# Nanobody variants against an E2 ubiquitin-conjugating enzyme

A phenylalanine projects from a helix of the target, an E2 ubiquitin-conjugating enzyme from flowering plants, beside a β-sheet and a loop bearing an aspartate. Variants of a 124-residue nanobody were ranked against this site, each step being compared with the parent, the best design up to that point. All structures and effects on binding were computed predictions, not measurements.

Target sequence: MSTPAKKRLMRDFKRLQQDPPAGISGAPYDSNIMLWNAVIFGPDDTPWDGGTFKMTLQFSEDYPNKPPRVHFVSRMFHPNIYADGSICLDILQNQWSPIYDVAAILTSIQSLLSDPNPNSPANSEAARLFSENKRDYNRKVREIVEQSWTAD

Starting nanobody: EVQLVESGGGLVQPGGSLRLSCAASGYYFELYNMSWVRQAPGKGLEWVAVIKFDRSKIDYVDSVKGRFTISRDNAKKSLYLQMNSLRAEDTAVYYCARNSPIPLSDSRLALDVRGQGTLVTVSS

Predicted starting complex, target first:
């Protein structure tokens, strides 16, 4: 009846409900376990603090052997996040492992917010400001945080 | 389409009992925390009880503790509220509700789906 990918995703959701990592949440769409909404809260003591950043995750029947496709719905300004919301992150690409679950994916993306990878630029303006003008970078991030509160 | 359909309400005398049922469909009921809320005439919504998806935690508003029991049957996708020792102040429309798995506020008040309700009237 249920596929191996669907059974794994139900297990992932149960673990999120029982032992939620700080600052992340996620749940499947009501009638489609293969498609999820998620929220990442901006880490404390960073310019991201107070942000509520919405995402979608789209899984295939090859999960957990292949990663989901993940993108931000909220507008973002970050060196490793493309304009369309997709994410340049190694565990979502060549460094994926079947041991990673939804909690690990979301926790890794949250960490990426505060620790950009200079070797994976997806937004050249954000990458430039992060390295060359941190004051302007932080100001732009604070604007994104405010937008996260009203964007639907 | 997510649907929550309540039943079991009616007129009952003080001290009496009722059992409310909620039939859920259109989502993975067994993976969601569920609540009962109520709305007395002319009042706002009041949270009554919550039960976690795995039944590991149950909580009630103080005014119903010891009198009401929330339960669930995940195989039947059903939520229940056994109401004993009913009082006039329990008169309300009772709603079955799903707790949001992505709460942006107090989890007991973070409800994302609600049924149409079933009326409970406690009167002589």
């Amino acid at each position: 009846m249920s596929t191996p990918a669907k059974k794994r995703l139900m297990r992932d959701f149960k673990r999120l409900q029982q032992d939620p990592p700080a600052g992340i949440s996620g749940a499947p769409y009501d009638s489609n376990i293969m498609l999820w909404n998620a929220v990442i809260f901006g880490p404390d003591d960073t310019p991201w603090d107070g942000g509520t950043f919405k995402m979608t995750l789209q899984f295939s029947e090859d999960y957990p052997n292949k990663p989901p496709r993940v993108h931000f719905v909220s507008r973002m300004f970050h060196p490793n996040i493309y304009a369309d919301g997709s994410i340049c992150l190694d565990i979502l690409q060549n460094q994926w492992s079947p041991i990673y679950d939804v909690a690990a994916i979301l926790t890794s993306i949250q960490s990426l917010l505060s620790d950009p990878n200079p070797n994976s630029p997806a937004n050249s303006e954000a990458a430039r400001l992060f390295s060359e003008n941190k004051r302007d970078y932080n100001r732009k991030v604070r604007e994104i945080v405010e937008q996260s509160w009203t964007a639907d | 389409e997510v649907q929550l359909v309540e039943s079991g309400g009616g007129l009952v005398q003080p001290g009496g009992s009722l059992r409310l049922s909620c039939a859920a469909s259109g989502y993975y009921f067994e993976l969601y925390n569920m609540s009962w809320v109520r709305q007395a005439p002319g009042k706002g919504l009041e949270w009554v009880a919550v039960i976690k998806f795995d039944r590991s935690k149950i909580d009630y508003v103080d005014s119903v503790k010891g009198r009401f029991t929330i339960s669930r049957d995940n195989a039947k996708k059903s939520l229940y509220l056994q109401m004993n020792s009913l009082r006039a102040e329990d008169t309300a429309v009772y709603y079955c509700a799903r707790n949001s798995p992505i709460p942006l506020s107090d989890s007991r008040l973070a409800l994302d789906v609600r049924g149409q309700g079933t009326l409970v009237t406690v009167s002589s």

Residues were numbered sequentially along each chain, without an antibody scheme.

## Asp54→Tyr

The predicted effect of Asp54→Tyr on affinity was strongly detrimental. In CDR2, Asp54 had only grazed target Gln18, and the variant could not be placed reliably. An aromatic ring may have been too bulky beside the helix, although so slight a contact explained little.

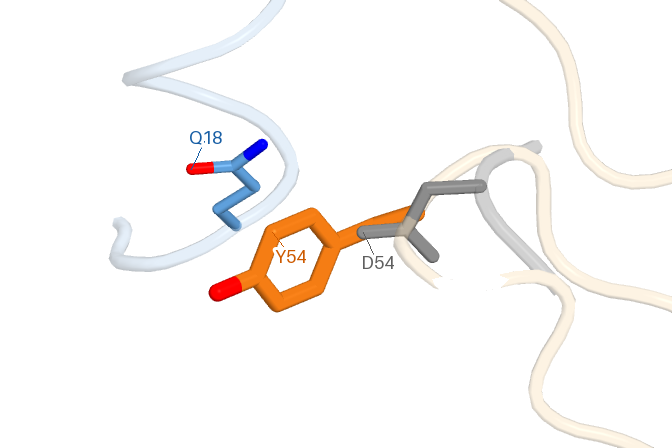
Asp54→Tyr near target Gln18, with the old side chain gray, the new one orange and the target blue. Throughout, dashed lines are the polar contacts of just the one model drawn; the description keeps to bonds found in a majority of the models.

## Pro101→Ser and Pro103→Tyr

Pro101→Ser with Pro103→Tyr merited attention because it left predicted binding essentially unchanged. In CDR3, Ser101 kept target Phe13, lost Ala27 and hydrogen-bonded to Gln17, while Tyr103 rested against target Phe41, which proline had scarcely reached. Gains and losses may have cancelled, and the parent was retained.

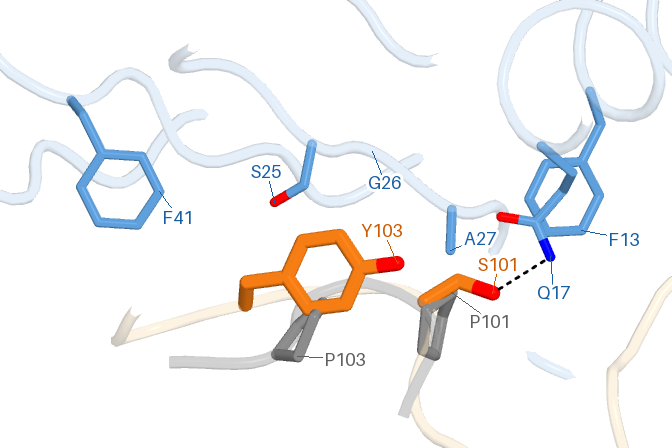
Pro101→Ser and Pro103→Tyr with target Phe13, Gln17, Ala27 and Phe41.

## Arg98→Gly and Pro101→Ala

Relative to the parent, the computed binding outcome for Arg98→Gly with Pro101→Ala was a large loss. Arg98 in CDR3 had formed a salt bridge with target Asp30, and Pro101 had lain against target Phe13 and Ala27. No dependable complex emerged, and the two effects could not be separated.

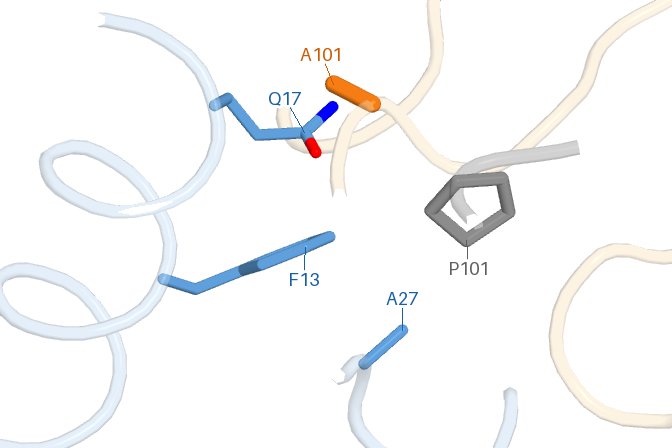
Pro101→Ala, superimposed on the parent's pose, with target Phe13, Gln17 and Ala27.

## Asn99→Ile and Ser105→Gly

There was reason to expect that Asn99→Ile with Ser105→Gly strengthened binding, and both were carried forward. Neither CDR3 position touched the target consistently before or after, so contacts did not explain the gain. An altered loop conformation was one possibility.

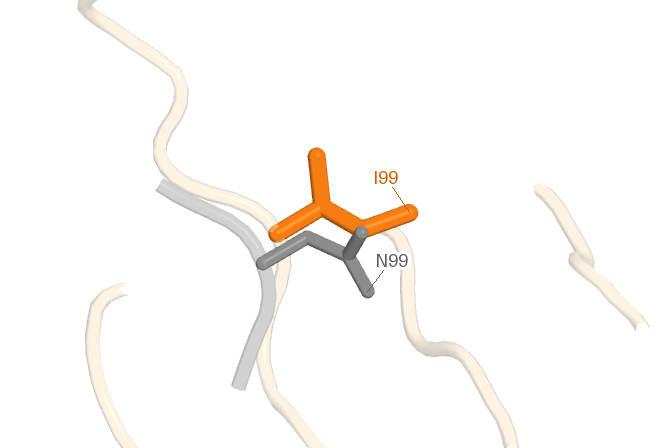
Asn99→Ile, with no target residue close enough to draw.

## Arg98→Asn

The modelled effect of Arg98→Asn on affinity was severely detrimental. The salt bridge to target Asp30 had relied on a long, positively charged side chain, and with short, neutral asparagine no convincing binding mode remained. This single mutation implicated the ion pair as an anchor.

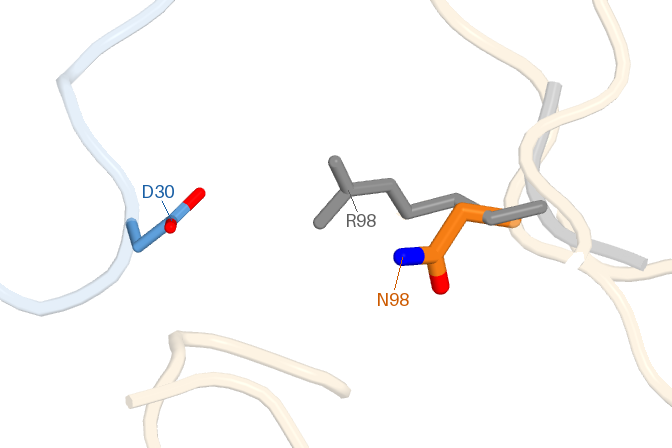
Arg98→Asn with target Asp30.

## Pro101→Thr

Pro101→Thr was of interest because it impaired predicted binding. Threonine kept target Phe13 but exchanged Ala27 for Gln17, and binder Leu104 lost target Val39. New packing by binder Tyr28 and Pro103 did not compensate, perhaps because the branched side chain displaced CDR3.

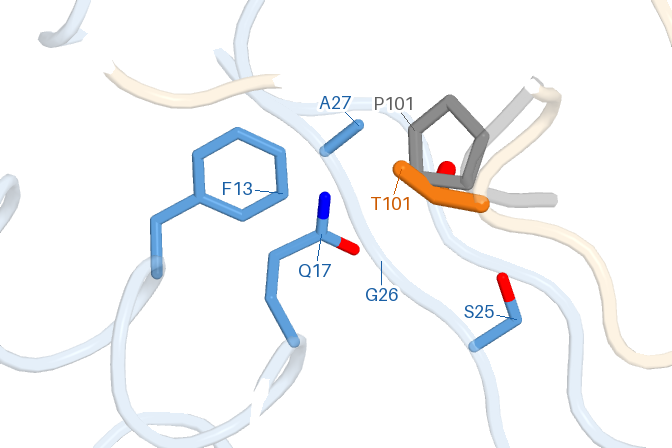
Pro101→Thr with target Phe13, Gln17 and Ala27.

## Ile102→Val

Against the parent, Ile102→Val produced a loss in predicted binding. This CDR3 isoleucine had covered Ser25, Gly26, Ala27, Asn37 and Val39 on the target's sheet. Valine, one carbon smaller, no longer reached Ser25 or Asn37, suggesting that hydrophobic character had to come with sufficient size.

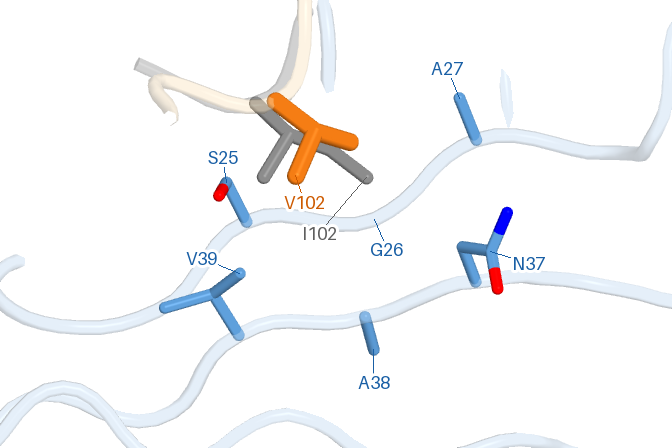
Ile102→Val with target Ser25, Gly26, Ala27, Asn37 and Val39.

## Pro101→Ser and Ile102→Asp

Pro101→Ser with Ile102→Asp was expected to make binding much weaker. The original pair had spanned target Phe13 and the adjacent strands, whereas the variant found no reliable position. Serine had been tolerated in another pairing, so the likelier cause was placing a carboxylate against a largely nonpolar patch.

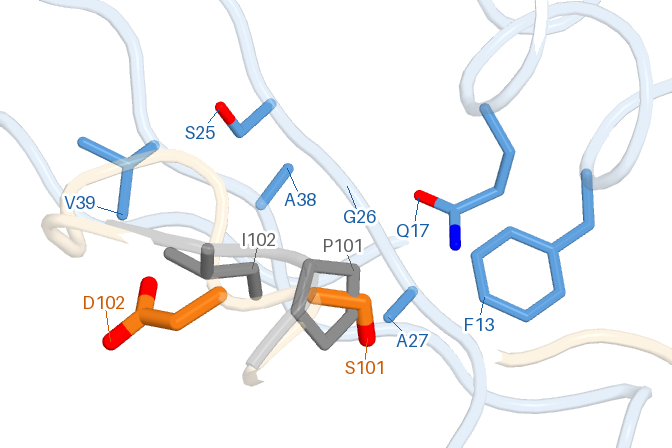
Pro101→Ser and Ile102→Asp, superimposed on the parent's pose, with target Phe13, Ala27 and Val39.

## Asp54→Thr and Ile102→Gln

The computed effect of Asp54→Thr with Ile102→Gln on affinity was detrimental. Thr54, like aspartate, merely brushed target Gln18, while Gln102 traded isoleucine's broad packing for a hydrogen bond to target Ser25. That lost packing probably mattered most, although neither mutation was tested alone.

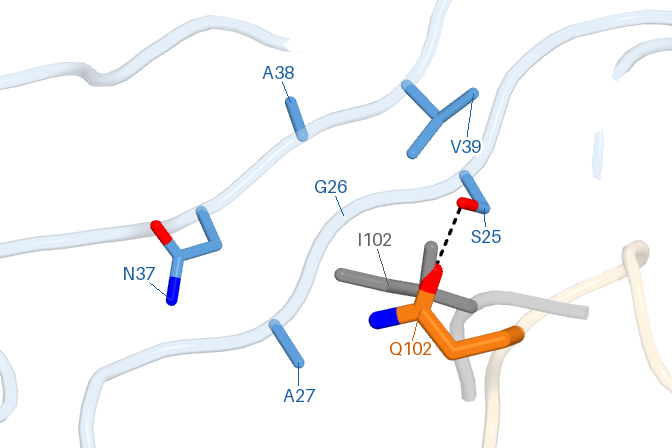
Ile102→Gln with target Ser25, Ala27, Asn37 and Val39.

## Tyr28→Arg and Leu31→Tyr

Tyr28→Arg with Leu31→Tyr deserved a look because it greatly impaired modelled binding. In CDR1, Tyr28 had packed against target Ile33 and hydrogen-bonded to its backbone, while Leu31 sat among target Met10, Phe13 and Lys14. The variant's placement was uncertain, and added charge, added bulk or both could have been responsible.

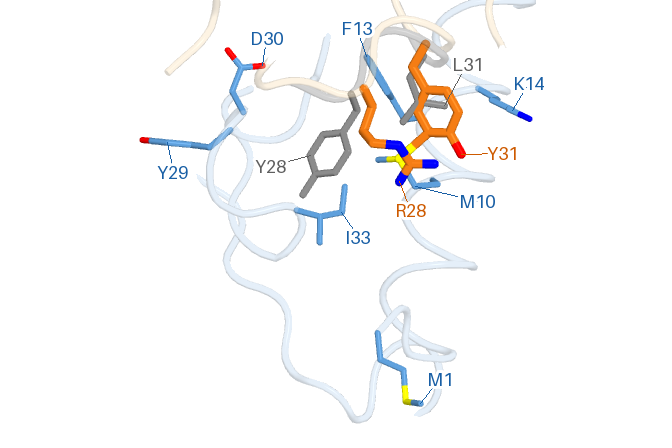
Tyr28→Arg and Leu31→Tyr with target Met10, Phe13, Lys14 and Ile33.

## Pro103→Ile

Compared with the parent, the predicted binding outcome for Pro103→Ile was a gain, and the mutation was kept. Proline had only skimmed target Ser25 and Phe41. Isoleucine packed against both and formed a backbone hydrogen bond to Ser25, although binder Ile102 lost target Asn37. Replacing proline frees a backbone NH, so both main chain and side chain may have contributed.

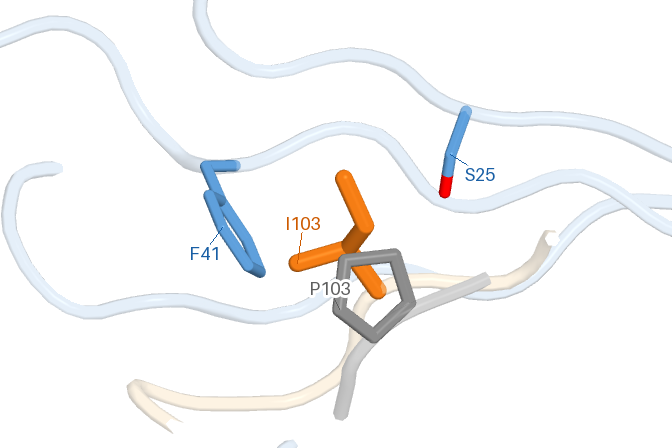
Pro103→Ile with target Ser25 and Phe41.

## Leu31→Glu

There were grounds to expect that Leu31→Glu made binding far weaker. Leucine had nestled against target Met10, Phe13 and Lys14, its backbone hydrogen-bonded to Gln17, but glutamate yielded no trustworthy complex. The cost of burying a charge presumably outweighed any attraction to the lysine.

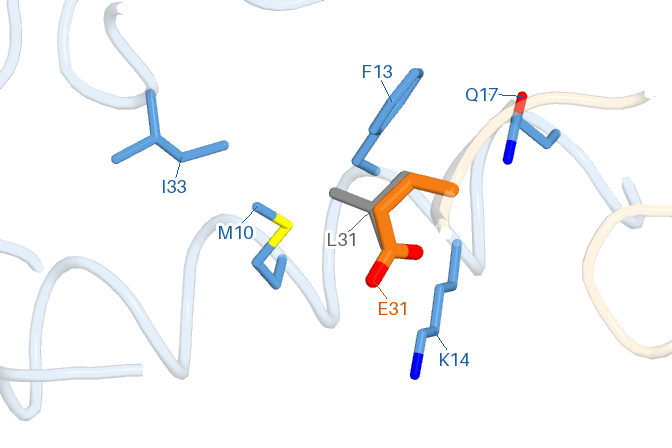
Leu31→Glu with target Met10, Phe13, Lys14 and Gln17.

## Arg98→His

The expected effect of Arg98→His on affinity was highly detrimental. The salt bridge to target Asp30 dwindled to a marginal contact, and binder Ile102 exchanged target Val39 for Asn37. Histidine, shorter and mostly neutral, apparently shared asparagine's lack of reach and charge.

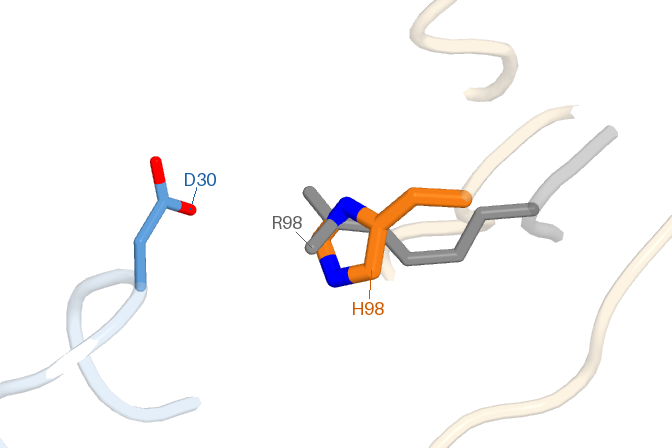
Arg98→His with target Asp30.

## Lys52→Ser

Lys52→Ser merited attention because it improved predicted binding, and this variant became the parent. The CDR2 lysine had hovered beside target Gln17 and Gln18, whereas serine made no persistent contact. Elsewhere, binder Gly26 gained a backbone hydrogen bond to target Ser31. Removing a long, charged side chain that contributed little may have let the nanobody settle more favorably.

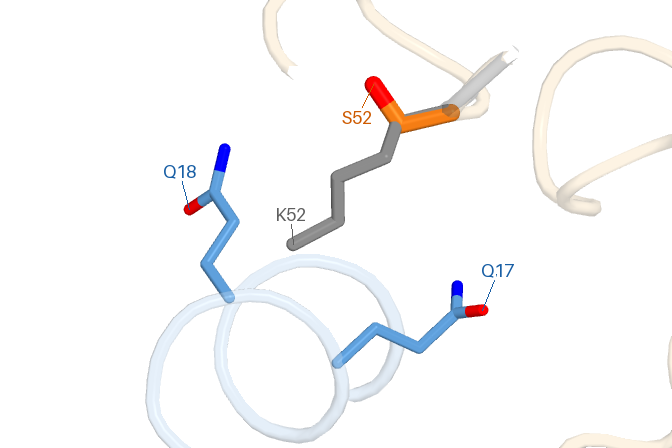
Lys52→Ser with target Gln17 and Gln18.

## Tyr32→Leu and Phe53→Arg

With the parent as reference, Tyr32→Leu with Phe53→Arg gave a large loss in computed binding. Tyr32 in CDR1 had met target Phe13, and Phe53 in CDR2 had lain across target Lys14, Gln17 and Gln18. No well-defined complex was obtained. Losing either ring, or bringing arginine near the target's lysine, could have accounted for this.

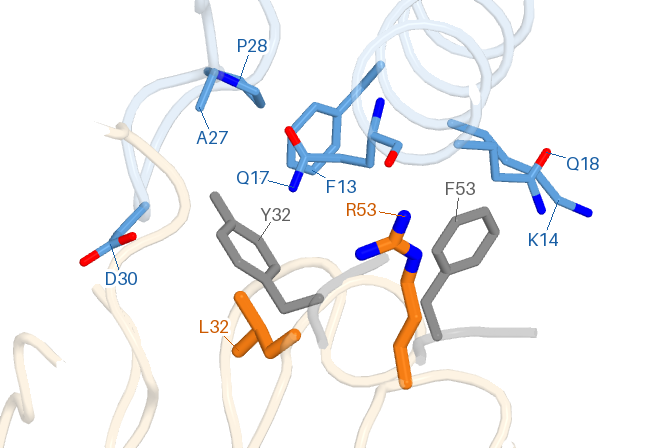
Tyr32→Leu and Phe53→Arg with target Phe13, Lys14, Gln17 and Gln18.

## Gly26→Arg

Gly26→Arg in the binder's CDR1 was expected to make binding neither stronger nor weaker, and it was not kept. The backbone hydrogen bond to target Ser31 gave way to a glancing contact with target Asp30, suggesting that this bond was dispensable.

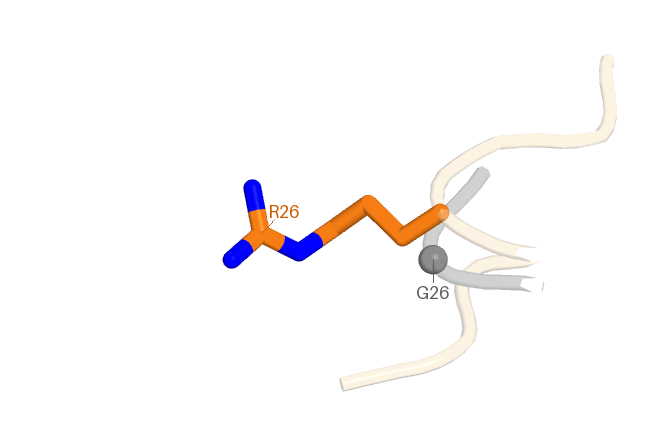
Binder Gly26→Arg, with no target residue near enough to show.

## Pro101→Ile

The predicted effect of Pro101→Ile on affinity was strongly detrimental. Isoleucine contacted target Phe13, Gln17 and Gly26 but lost Ala27. Binder Ile103 also lost its hydrogen bond to target Ser25, and binder Leu104 its packing against target Val39. As with threonine, a β-branched residue seemed to disturb the rest of the loop.

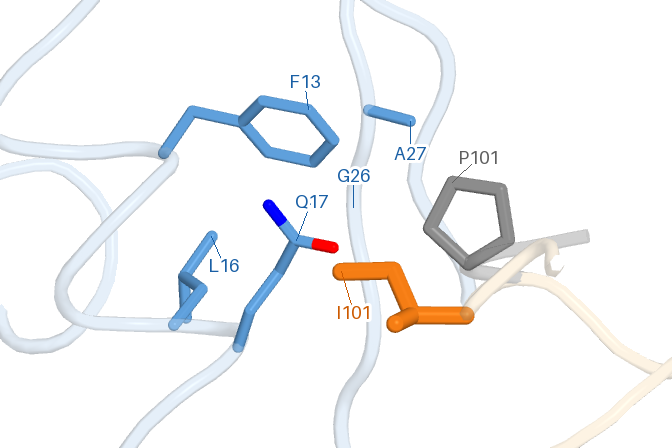
Pro101→Ile with target Phe13, Gln17, Gly26 and Ala27.

## Lys52→Ser, Asn99→Ile, Pro103→Ile and Ser105→Gly together

The best design carried these four mutations and ranked far above the start in predicted binding, with a confidently modelled interface.

Final nanobody: EVQLVESGGGLVQPGGSLRLSCAASGYYFELYNMSWVRQAPGKGLEWVAVISFDRSKIDYVDSVKGRFTISRDNAKKSLYLQMNSLRAEDTAVYYCARISPIILGDSRLALDVRGQGTLVTVSS

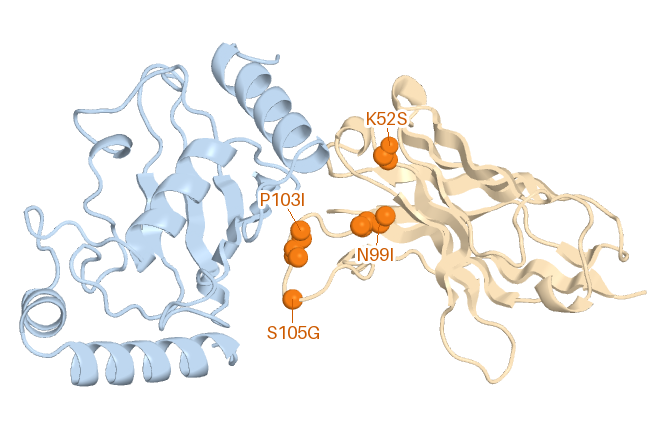
The final complex, with the target pale blue, the binder pale orange and side chains differing from the start as orange spheres.

The predictions favored a largely hydrophobic binder surface anchored by a salt bridge from Arg98 to target Asp30. Along the target's helix, they favored nonpolar Leu31 and compact Pro101 around Phe13. Aromatic residues at binder positions 28, 32 and 53 also appeared useful, although these were changed only in pairs. On the target's sheet, the preference was for Ile102 over Ala27 and Val39, and for Ile103 against Phe41 with its backbone bonded to Ser25. A small serine suited binder position 52.

The changes to avoid, by the same predictions, were shorter, neutral replacements for Arg98, acidic or polar residues in the hydrophobic contacts at binder positions 31 and 102, a smaller side chain at 102, β-branching at 101 and tyrosine at 54.